Fitting a helical minibinder to a LacI family regulator

A tryptophan sits on a strand at this binding site, next to a helix that offers small nonpolar side chains at one end and arginines at the other. The target is a LacI family DNA-binding transcriptional regulator from Pseudomonadota, and the binder is a 90-residue miniprotein. Every structure and binding effect described here is computed, not measured.

The target: MTPAGGPIIRPVSSTDVARLAGVSQSAVSRTFSPDGSVSARTREKVLAAAATLGYRPNRIPAIMLSGRSHMVGVIVGGLDNPFYATVLDRFAVALRGIGLHVLLVQVADSLALDAALDQLAGYRVDAAVTALAVGTRRAADALSALRIPIVCFNSRLTSSWISTVRSDNRAAGRDAADLLADRGVRRPAWMAGPRANAASQERGRGFVERLATHGLAPAATMQGADTYQGGYDAIRRLLSVSPPPDGLFCGNDLMACGAIDALRQAGGLSVPGDVLVMGYDDIPQAAWHSYDLTSFDQQVDRMVAAALDLLATALAGPPGPAGGRTLNVPARLVERGSTRHGG

The starting design: NEEELEELKKEIIKLLIEIIKLMAELKKMKKEGASKEELRKFIVKIVKVLTKFVDVVDEYLEAKDNGDEDLYEIVDELFYQFAYYLAKFV

Co-folded model of the target and the binder:
Amino acid sequence: MTPAGGPIIRPVSSTDVARLAGVSQSAVSRTFSPDGSVSARTREKVLAAAATLGYRPNRIPAIMLSGRSHMVGVIVGGLDNPFYATVLDRFAVALRGIGLHVLLVQVADSLALDAALDQLAGYRVDAAVTALAVGTRRAADALSALRIPIVCFNSRLTSSWISTVRSDNRAAGRDAADLLADRGVRRPAWMAGPRANAASQERGRGFVERLATHGLAPAATMQGADTYQGGYDAIRRLLSVSPPPDGLFCGNDLMACGAIDALRQAGGLSVPGDVLVMGYDDIPQAAWHSYDLTSFDQQVDRMVAAALDLLATALAGPPGPAGGRTLNVPARLVERGSTRHGG
Amino acid sequence: NEEELEELKKEIIKLLIEIIKLMAELKKMKKEGASKEELRKFIVKIVKVLTKFVDVVDEYLEAKDNGDEDLYEIVDELFYQFAYYLAKFV
């Protein structure tokens, strides 16, 4: 026989607060409303009663009445990539500082974008930011159909609802070519992220274009899929069929870390002694003693600030399309031991 | 849309024709004894046109929205192989 247990436990309600404070439930609601007005005495009584009871106002009714959720959807890829974790952290801090909250939407790939769109619409977010590249007109049209301000990172596509914050990915590729060539690299290699990653493609094109001015081209190109294991496997496969390169530019740091480990473990090669290696992102692992990886800092704080400027301007104005802008945030080269000949 | 796609097709054809003409000039320069420095500078010009060509092809594929990952991959492979061929030409 199951014991009856204690009383049914339920959350403290605004009615409980009103009863303790000696005011109407409407007065409690107005006290917690951004647009509400109550006397200073009523406000004091309500706040004291709420504190005594541990009451937190329920935001769902205010959303239904105002049409403003004060939420911003933040769409990121897999959080096993520290870049996305950093983006999410910086947005959460920055948005809270202006009274907005993050709705995290993590998607594995472009196939899950439809589910992200359903979530954003269902929660009536005020705006969205996506760190996933918008690579097709159909995806841009689908995002635009939400009729909210949207900021994309590293996308070529804009619309009347979509603005973009871009790193100068082509310039980073050029800078990588100059560094490797200046350090005497004669057999450079390129490791790309996924084909759909437009930022990775731009880095590779800048790299090839600038290598040509040094009389070089990549002696090998590889697909590392933006993952640690992808970078490891790509190098292991390369070494099974060709001599090693003497310099390697990887489209992101996860691939670069995998590549370094494969060069050492499968190739018996030293970094930087036999192969110079560069990455991109400046993830925390780039600074670890084992990697000491030369990389590009995307300056996430500046990218977030640029995105917030675009969103805040759009949200402060009349409802309607206010996108179509592109802001550039330069990446900053951070040279470490992986491109420095021994010392 | 259809008008945007037609303009992109025209630009792709124009750039392809330009690449063909530049390749013919490069081969002529080498046959006539141009220096390695002269050939390298001309190759840089070709690589810049090739980069613009691939950028316009990407824009076309994005506007067409056909989702053909194999076509993106083929275009990238051809870009890198051609750049490598040009570097070895000297």
């Amino acid at each position: 026989m199951t014991p009856a247990g204690g009383p049914i436990i339920r959350p403290v309600s605004s009615t409980d607060v009103a009863r303790l404070a000696g005011v109407s439930q409407s007065a409690v609601s107005r006290t917690f409303s951004p647009d509400g007005s109550v006397s200073a005495r009523t406000r004091e009584k309500v706040l004291a009663a709420a504190a005594t009871l541990g009451y937190r106002p329920n935001r769902i009714p205010a959303i239904m009445l105002s049409g403003r959720s004060h939420m911003v959807g933040v769409i990121v890829g897999g959080l096993d990539n520290p870049f996305y974790a950093t983006v999410l952290d910086r947005f959460a801090v920055a948005l809270r500082g202006i009274g907005l909250h993050v709705l995290l939407v993590q998607v594995a790939d472009s196939l899950a974008l439809d589910a992200a769109l359903d979530q954003l619409a269902g929660y009536r977010v005020d705006a969205a930011v996506t760190a996933l590249a918008v690579g097709t007109r159909r995806a841009a049209d689908a995002l635009s159909a939400l009729r909210i301000p949207i900021v994309c990172f590293n996308s070529r596509l804009t619309s009347s609802w979509i603005s973009t914050v871009r790193s100068d990915n082509r310039a980073a590729g050029r800078d990588a070519a100059d560094l490797l060539a200046d350090r005497g690299v004669r057999r450079p290699a390129w490791m790309a992220g996924p084909r759909a990653n437009a930022a990775s493609q731009e880095r590779g094109r800048g790299f090839v274009e600038r290598l040509a001015t040094h009389g070089l081209a990549p002696a090998a190109t590889m697909q590392g899929a933006d993952t640690y294991q992808g970078g490891y496997d790509a190098i292991r496969r390369l070494l099974s069929v060709s001599p090693p390169p003497d310099g390697l530019f990887c489209g992101n740091d996860l691939m670069a870390c995998g590549a370094i480990d494969a060069l050492r473990q499968a190739g018996g090669l030293s970094v930087p002694g036999d192969v110079l290696v560069m990455g991109y992102d400046d993830i925390p692992q780039a600074a670890w003693h084992s990697y000491d990886l030369t990389s590009f800092d995307q300056q996430v704080d500046r990218m977030v600030a640029a995105a917030l400027d675009l969103l805040a301007t759009a949200l402060a104005g009349p409802p309607g399309p206010a996108g179509g802008r592109t802001l550039n945030v330069p990446a900053r080269l951070v040279e470490r031991g992986s491109t420095r000949h021994g010392g | 849309n259809e008008e945007e796609l037609e303009e992109l097709k025209k630009e792709i054809i124009k750039l392809l024709i330009e690449i063909i003409k530049l390749m013919a000039e490069l081969k002529k320069m080498k046959k006539e004894g141009a220096s390695k420095e002269e050939l390298r500078k001309f190759i840089v010009k070709i690589v810049k046109v090739l980069t613009k060509f691939v950028d316009v092809v990407d824009e076309y594929l994005e506007a067409k929205d056909n989702g053909d990952e194999d076509l993106y991959e083929i275009v990238d492979e051809l870009f890198y192989q051609f750049a490598y061929y040009l570097a070895k030409f000297v």

The binder starts with its second and third helices against the target. Its V44 and V47 lie on the target's A212, its D55 and D58 form salt bridges with the target's R205, and its Y80 meets the tryptophan, W190. Each step below mutates the best design so far and is compared with it.

Step 1 changes E to R at position 73 and F to I at position 79, and the predicted change in binding is a large decrease. Both sit on the third helix, where E73 grazed the target's R195 and F79 rested on its R205 and V208. The variant has no reliable pose. Added positive charge near an arginine could be responsible, as could the lost ring.

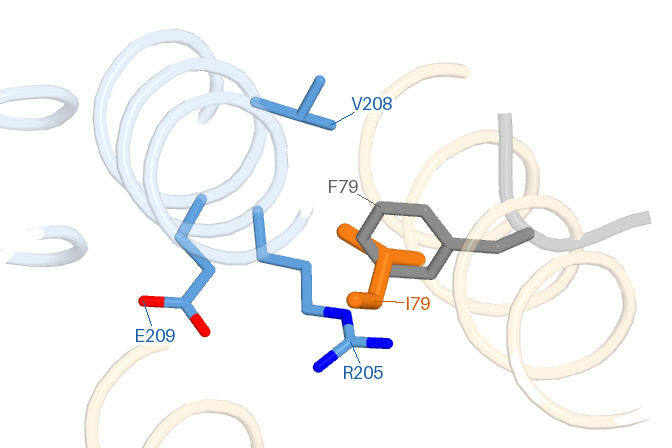
F to I at position 79 near the target's R205, V208 and E209, with the old side chain gray, the new one orange and target residues blue. Each close-up shows one of several predicted models, with close polar atoms joined by dashes; the text follows the consensus of the predictions, so the two can differ.

In step 2, after T to V at position 51, the binder is predicted to bind tighter. Either side chain on this second-helix site only brushes the target's R170, R205 and E209, and the binder's V47 loses its contact with E209. Valine trades a hydroxyl for a methyl, which may suit a partly covered spot, but the contacts don't explain the gain. V51 is carried forward.

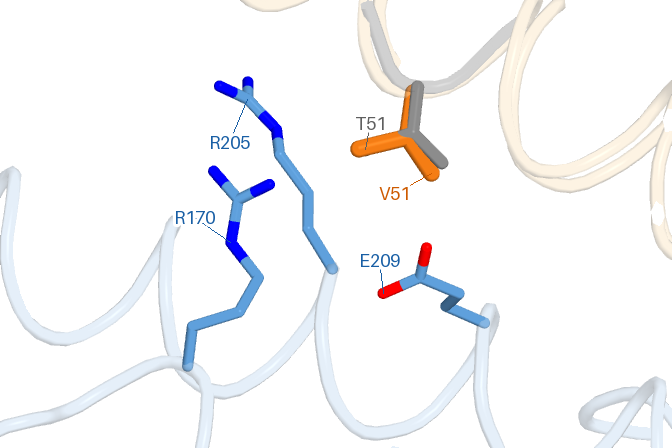
T to V at position 51, with the target's R170, R205 and E209.

Introduced in step 3, R to Y at position 40 and K to N at position 48 produce a large loss in predicted binding. On the second helix, tyrosine lies against the target's G215 as arginine did, while the short asparagine hardly reaches E209, where lysine had rested. Both mutations remove positive charge near that glutamate's helix, and either could matter.

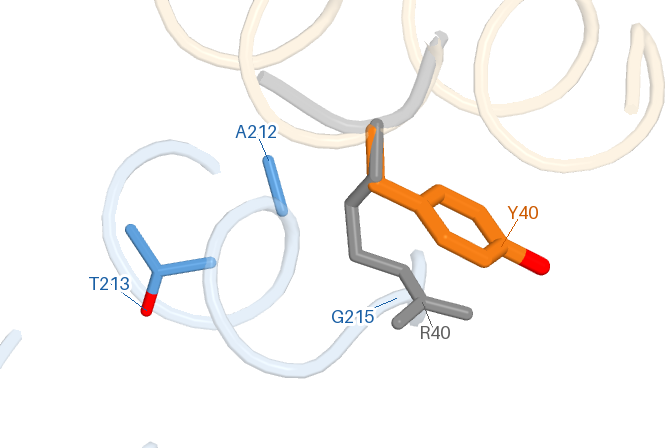
R to Y at position 40, with the target's A212, T213 and G215.

For step 4, R to K at position 40 with Y to F at position 84, the computed effect on binding is a large decrease. Lysine keeps the charge and the contact with the target's G215. On the third helix, Y84 lay across the target's loop residues A217 and A219, and phenylalanine keeps only A219. Such modest differences hardly account for the size of the drop.

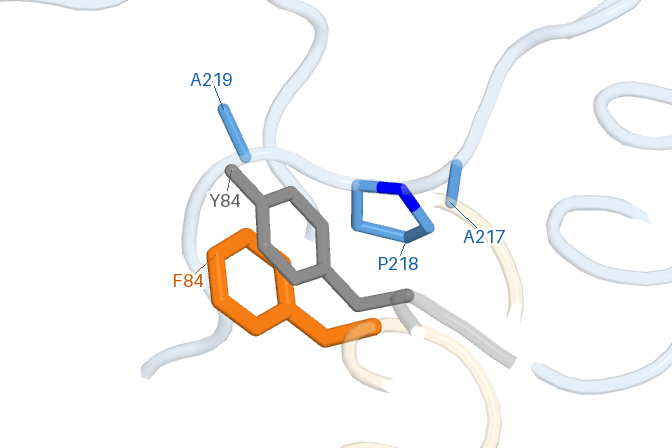
Y to F at position 84, with the target's A217, P218 and A219.

After D to N at position 76 and V to L at position 90 in step 5, the binder is expected to bind tighter. D76, on the third helix, formed salt bridges in the starting design but by now only skims the target's Q201. Asparagine skims Q201 and R205. At the binder's tail, leucine reaches the target's G215, where valine had no steady contact.

Elsewhere, the binder's R40 gains a hydrogen bond to the backbone of the target's T213, V47 regains E209, and D55 is no longer close to the like-charged E202. The binder may be settling more snugly, though neither mutation can be credited alone. Both are carried forward.

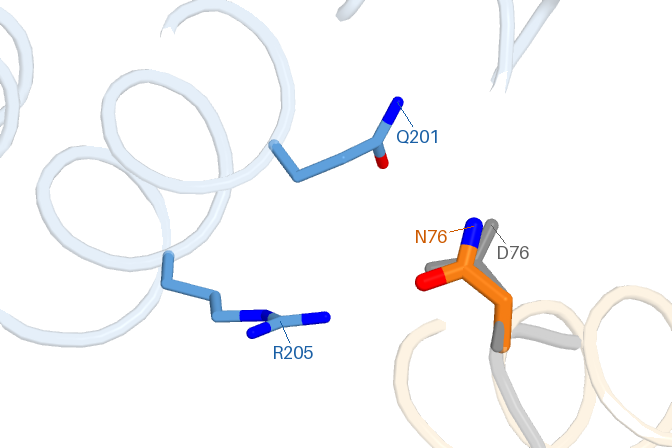
D to N at position 76, with the target's Q201 and R205.

Step 6 introduces E to V at position 62 and Y to E at position 80, producing a large loss in modelled binding. E62, on the second helix, formed a salt bridge with the target's R156, which valine cannot do. Y80, on the third, hydrogen-bonded to W190 and nestled against W190, V208 and T221. No dependable pose emerges to show what replaces these contacts.

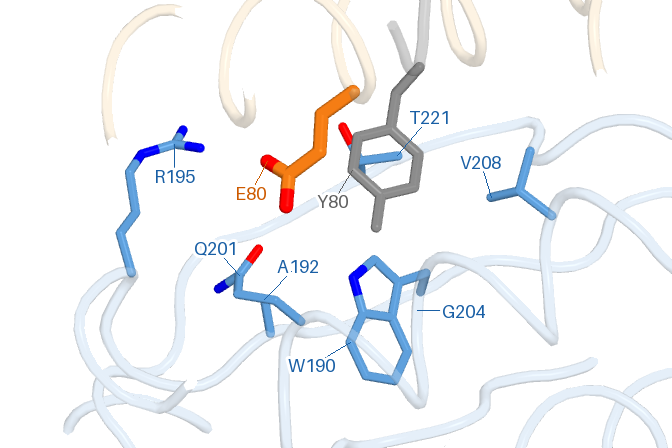
Y to E at position 80, with target residues including W190, R195, V208 and T221.

Step 7 pairs D to G at position 65 with Y to E at position 80, and predicted binding falls steeply. The pose is again uncertain. D65, in a binder loop, leaned on the target's R138 and formed a salt bridge with it. Glycine has no side chain for either job, but its effect is entangled with the loss of Y80.

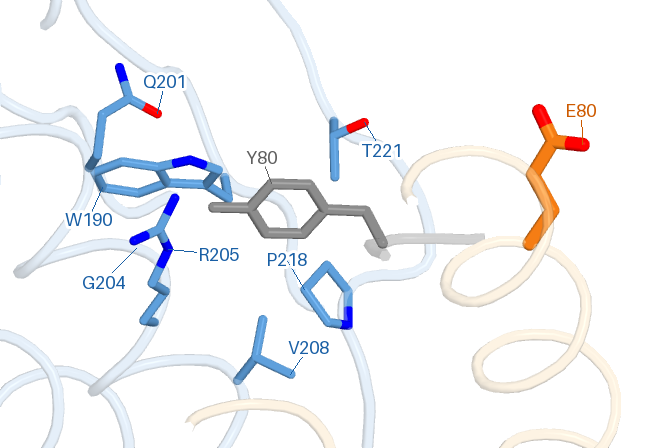
Y to E at position 80, with the variant laid onto the earlier design's pose near the target's W190, V208 and T221.

After step 8, R to Q at position 40 with Y to E at position 80, the binder is predicted to bind far more loosely. R40 held the target's T213 backbone and touched G215. Glutamine is shorter and neutral, but without a trustworthy pose there is no telling whether it could do the same.

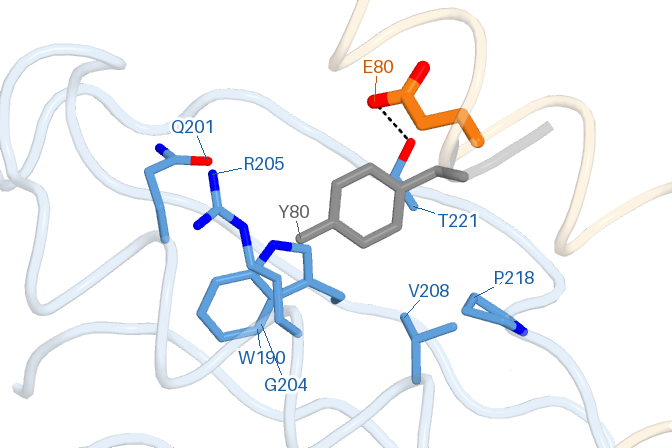
Y to E at position 80, with target residues including W190, G204, V208 and T221.

Introduced alone in step 9, Y to E at position 80 produces a large loss in computed binding. It is enough by itself to leave the pose unresolved, so the previous three steps say little about their other mutations. Glutamate probably fails because it puts a charge where a broad ring covered the target's largely nonpolar W190 and V208.

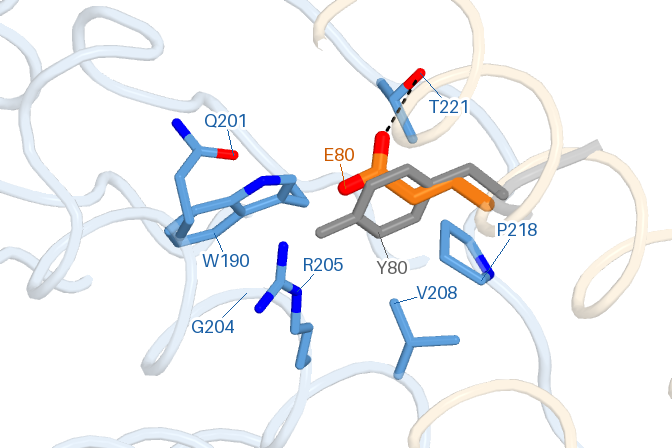
Y to E at position 80 on its own, with target residues including W190, V208 and T221.

For step 10, Y to E at position 72 and Y to H at position 80, the predicted change is a large decrease. Y72, on the third helix, lay against the target's R195, which glutamate scarcely touches despite its opposite charge. Histidine keeps T221 but loses W190 and V208, suggesting that a smaller ring cannot span this patch. The binder's A87 picks up A217, while R40 loses its hydrogen bond and V47 leaves E209. The two mutations' shares cannot be separated.

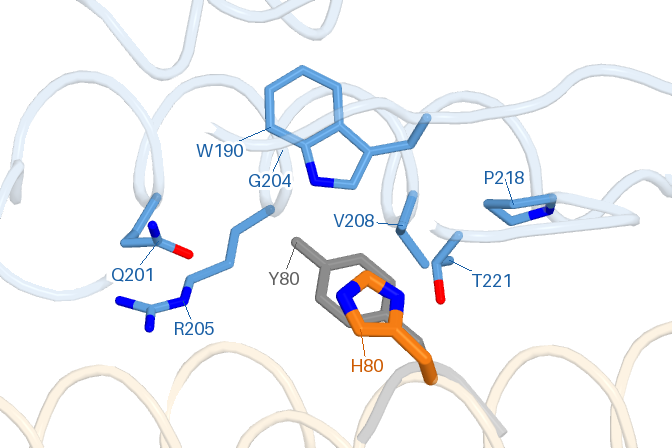
Y to H at position 80, with target residues including W190, V208 and T221.

After V to S at position 47 in step 11, the binder is expected to bind much more loosely. This second-helix valine fitted against the target's V208, E209 and A212, whereas serine just brushes the last two. The binder's V44 also loses A212, K48 loses E209, and D55 loses its salt bridge with R205. New contacts from V51 to E209 and from A87 to A217 do not compensate. The valine's nonpolar bulk appears to seat the whole helix.

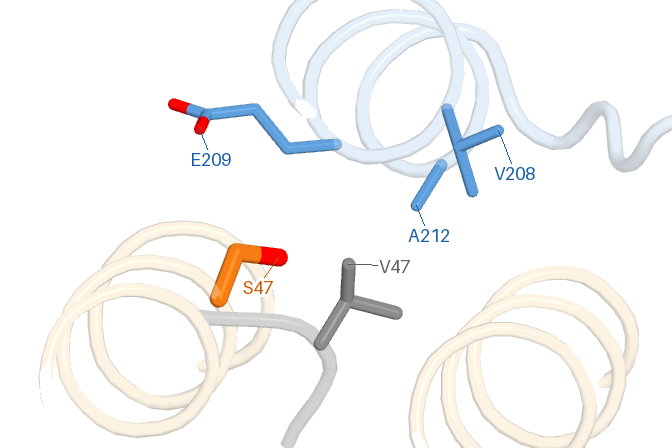
V to S at position 47, with the target's V208, E209 and A212.

Introduced in step 12, A to S at position 83 produces about no net change in predicted binding. Both residues make only glancing contact from the third helix with the target's V208 and A217, so the added hydroxyl seems to have little to disturb. Alanine stays.

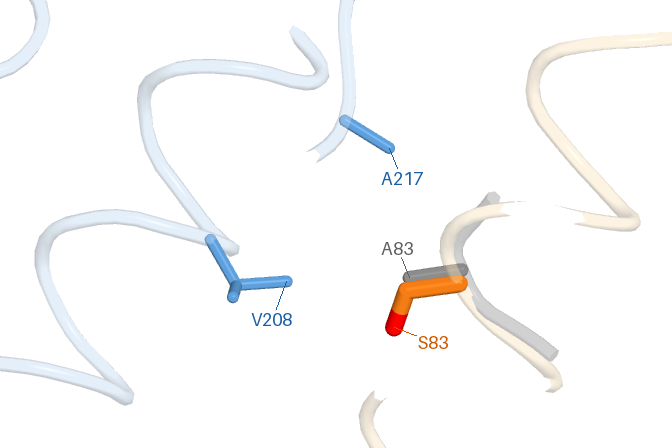
A to S at position 83, with the target's V208 and A217.

For step 13, K to S at position 64 and Y to S at position 84, the modelled effect on binding is a decrease. Position 64, on the second helix, has no steady target contact either way. Y84 rested on the target's A219, while serine only grazes A217 and P218. The missing ring is the likelier cause, although lysine may help the binder's own helix.

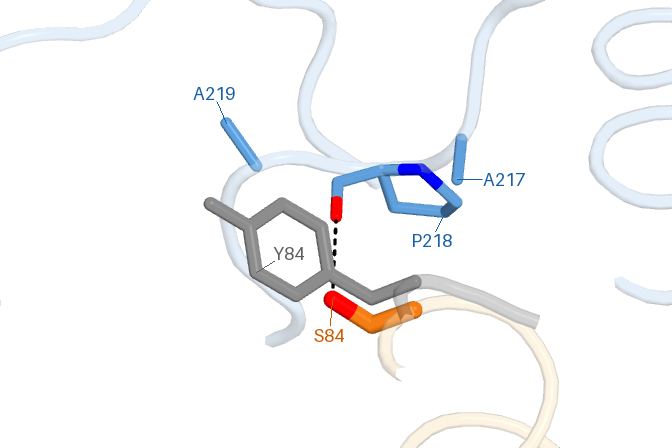
Y to S at position 84, with the target's A217, P218 and A219.

After Y to I at position 72 in step 14, the binder is predicted to bind more loosely. Isoleucine, like glutamate earlier, makes only faint contact with the target's R195. A flat aromatic ring can lie along an arginine side chain, and neither replacement offers that surface or reach.

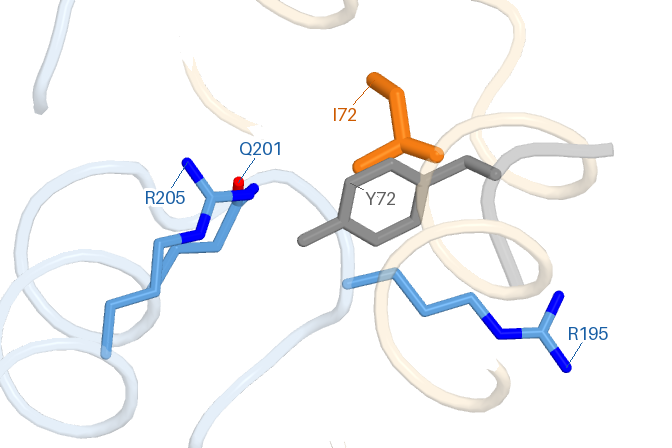
Y to I at position 72, with the target's R195, Q201 and R205.

The best design overall comes from step 5 and carries T to V at position 51, D to N at position 76 and V to L at position 90. Its modelled interface is confident, and its predicted binding is far better than the starting design's.

The final design: NEEELEELKKEIIKLLIEIIKLMAELKKMKKEGASKEELRKFIVKIVKVLVKFVDVVDEYLEAKDNGDEDLYEIVNELFYQFAYYLAKFL

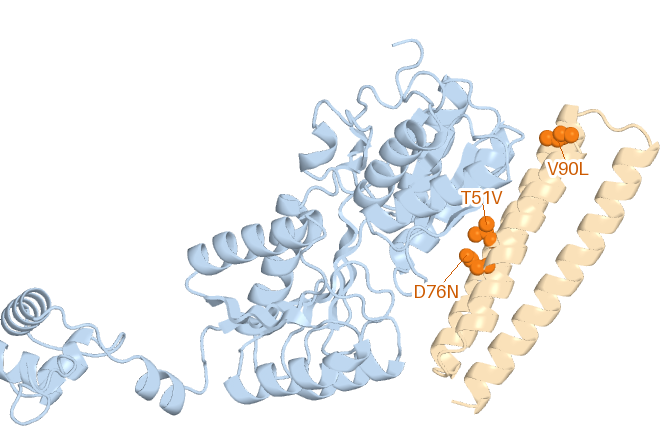
The final complex, with the target pale blue, the binder pale orange and side chains that differ from the start as orange spheres.

For this target, the predictions favor a binder with tyrosine at 80 against the target's W190, V208 and T221, nonpolar bulk at 47 against its helix, and an aromatic ring at 72 along its R195. Valine is preferred to threonine at 51, and N76 and L90 are favored as a pair. With less certainty, since they were only changed alongside other positions, the binder's R40, K48, F79 and Y84 look worth keeping. Its acidic D55, D58, E62 and D65 complement the target's arginines in the model, though none was tested alone. Position 83 tolerates alanine or serine. The clearest things to avoid are glutamate at 80, serine at 47 and giving up the ring at 72.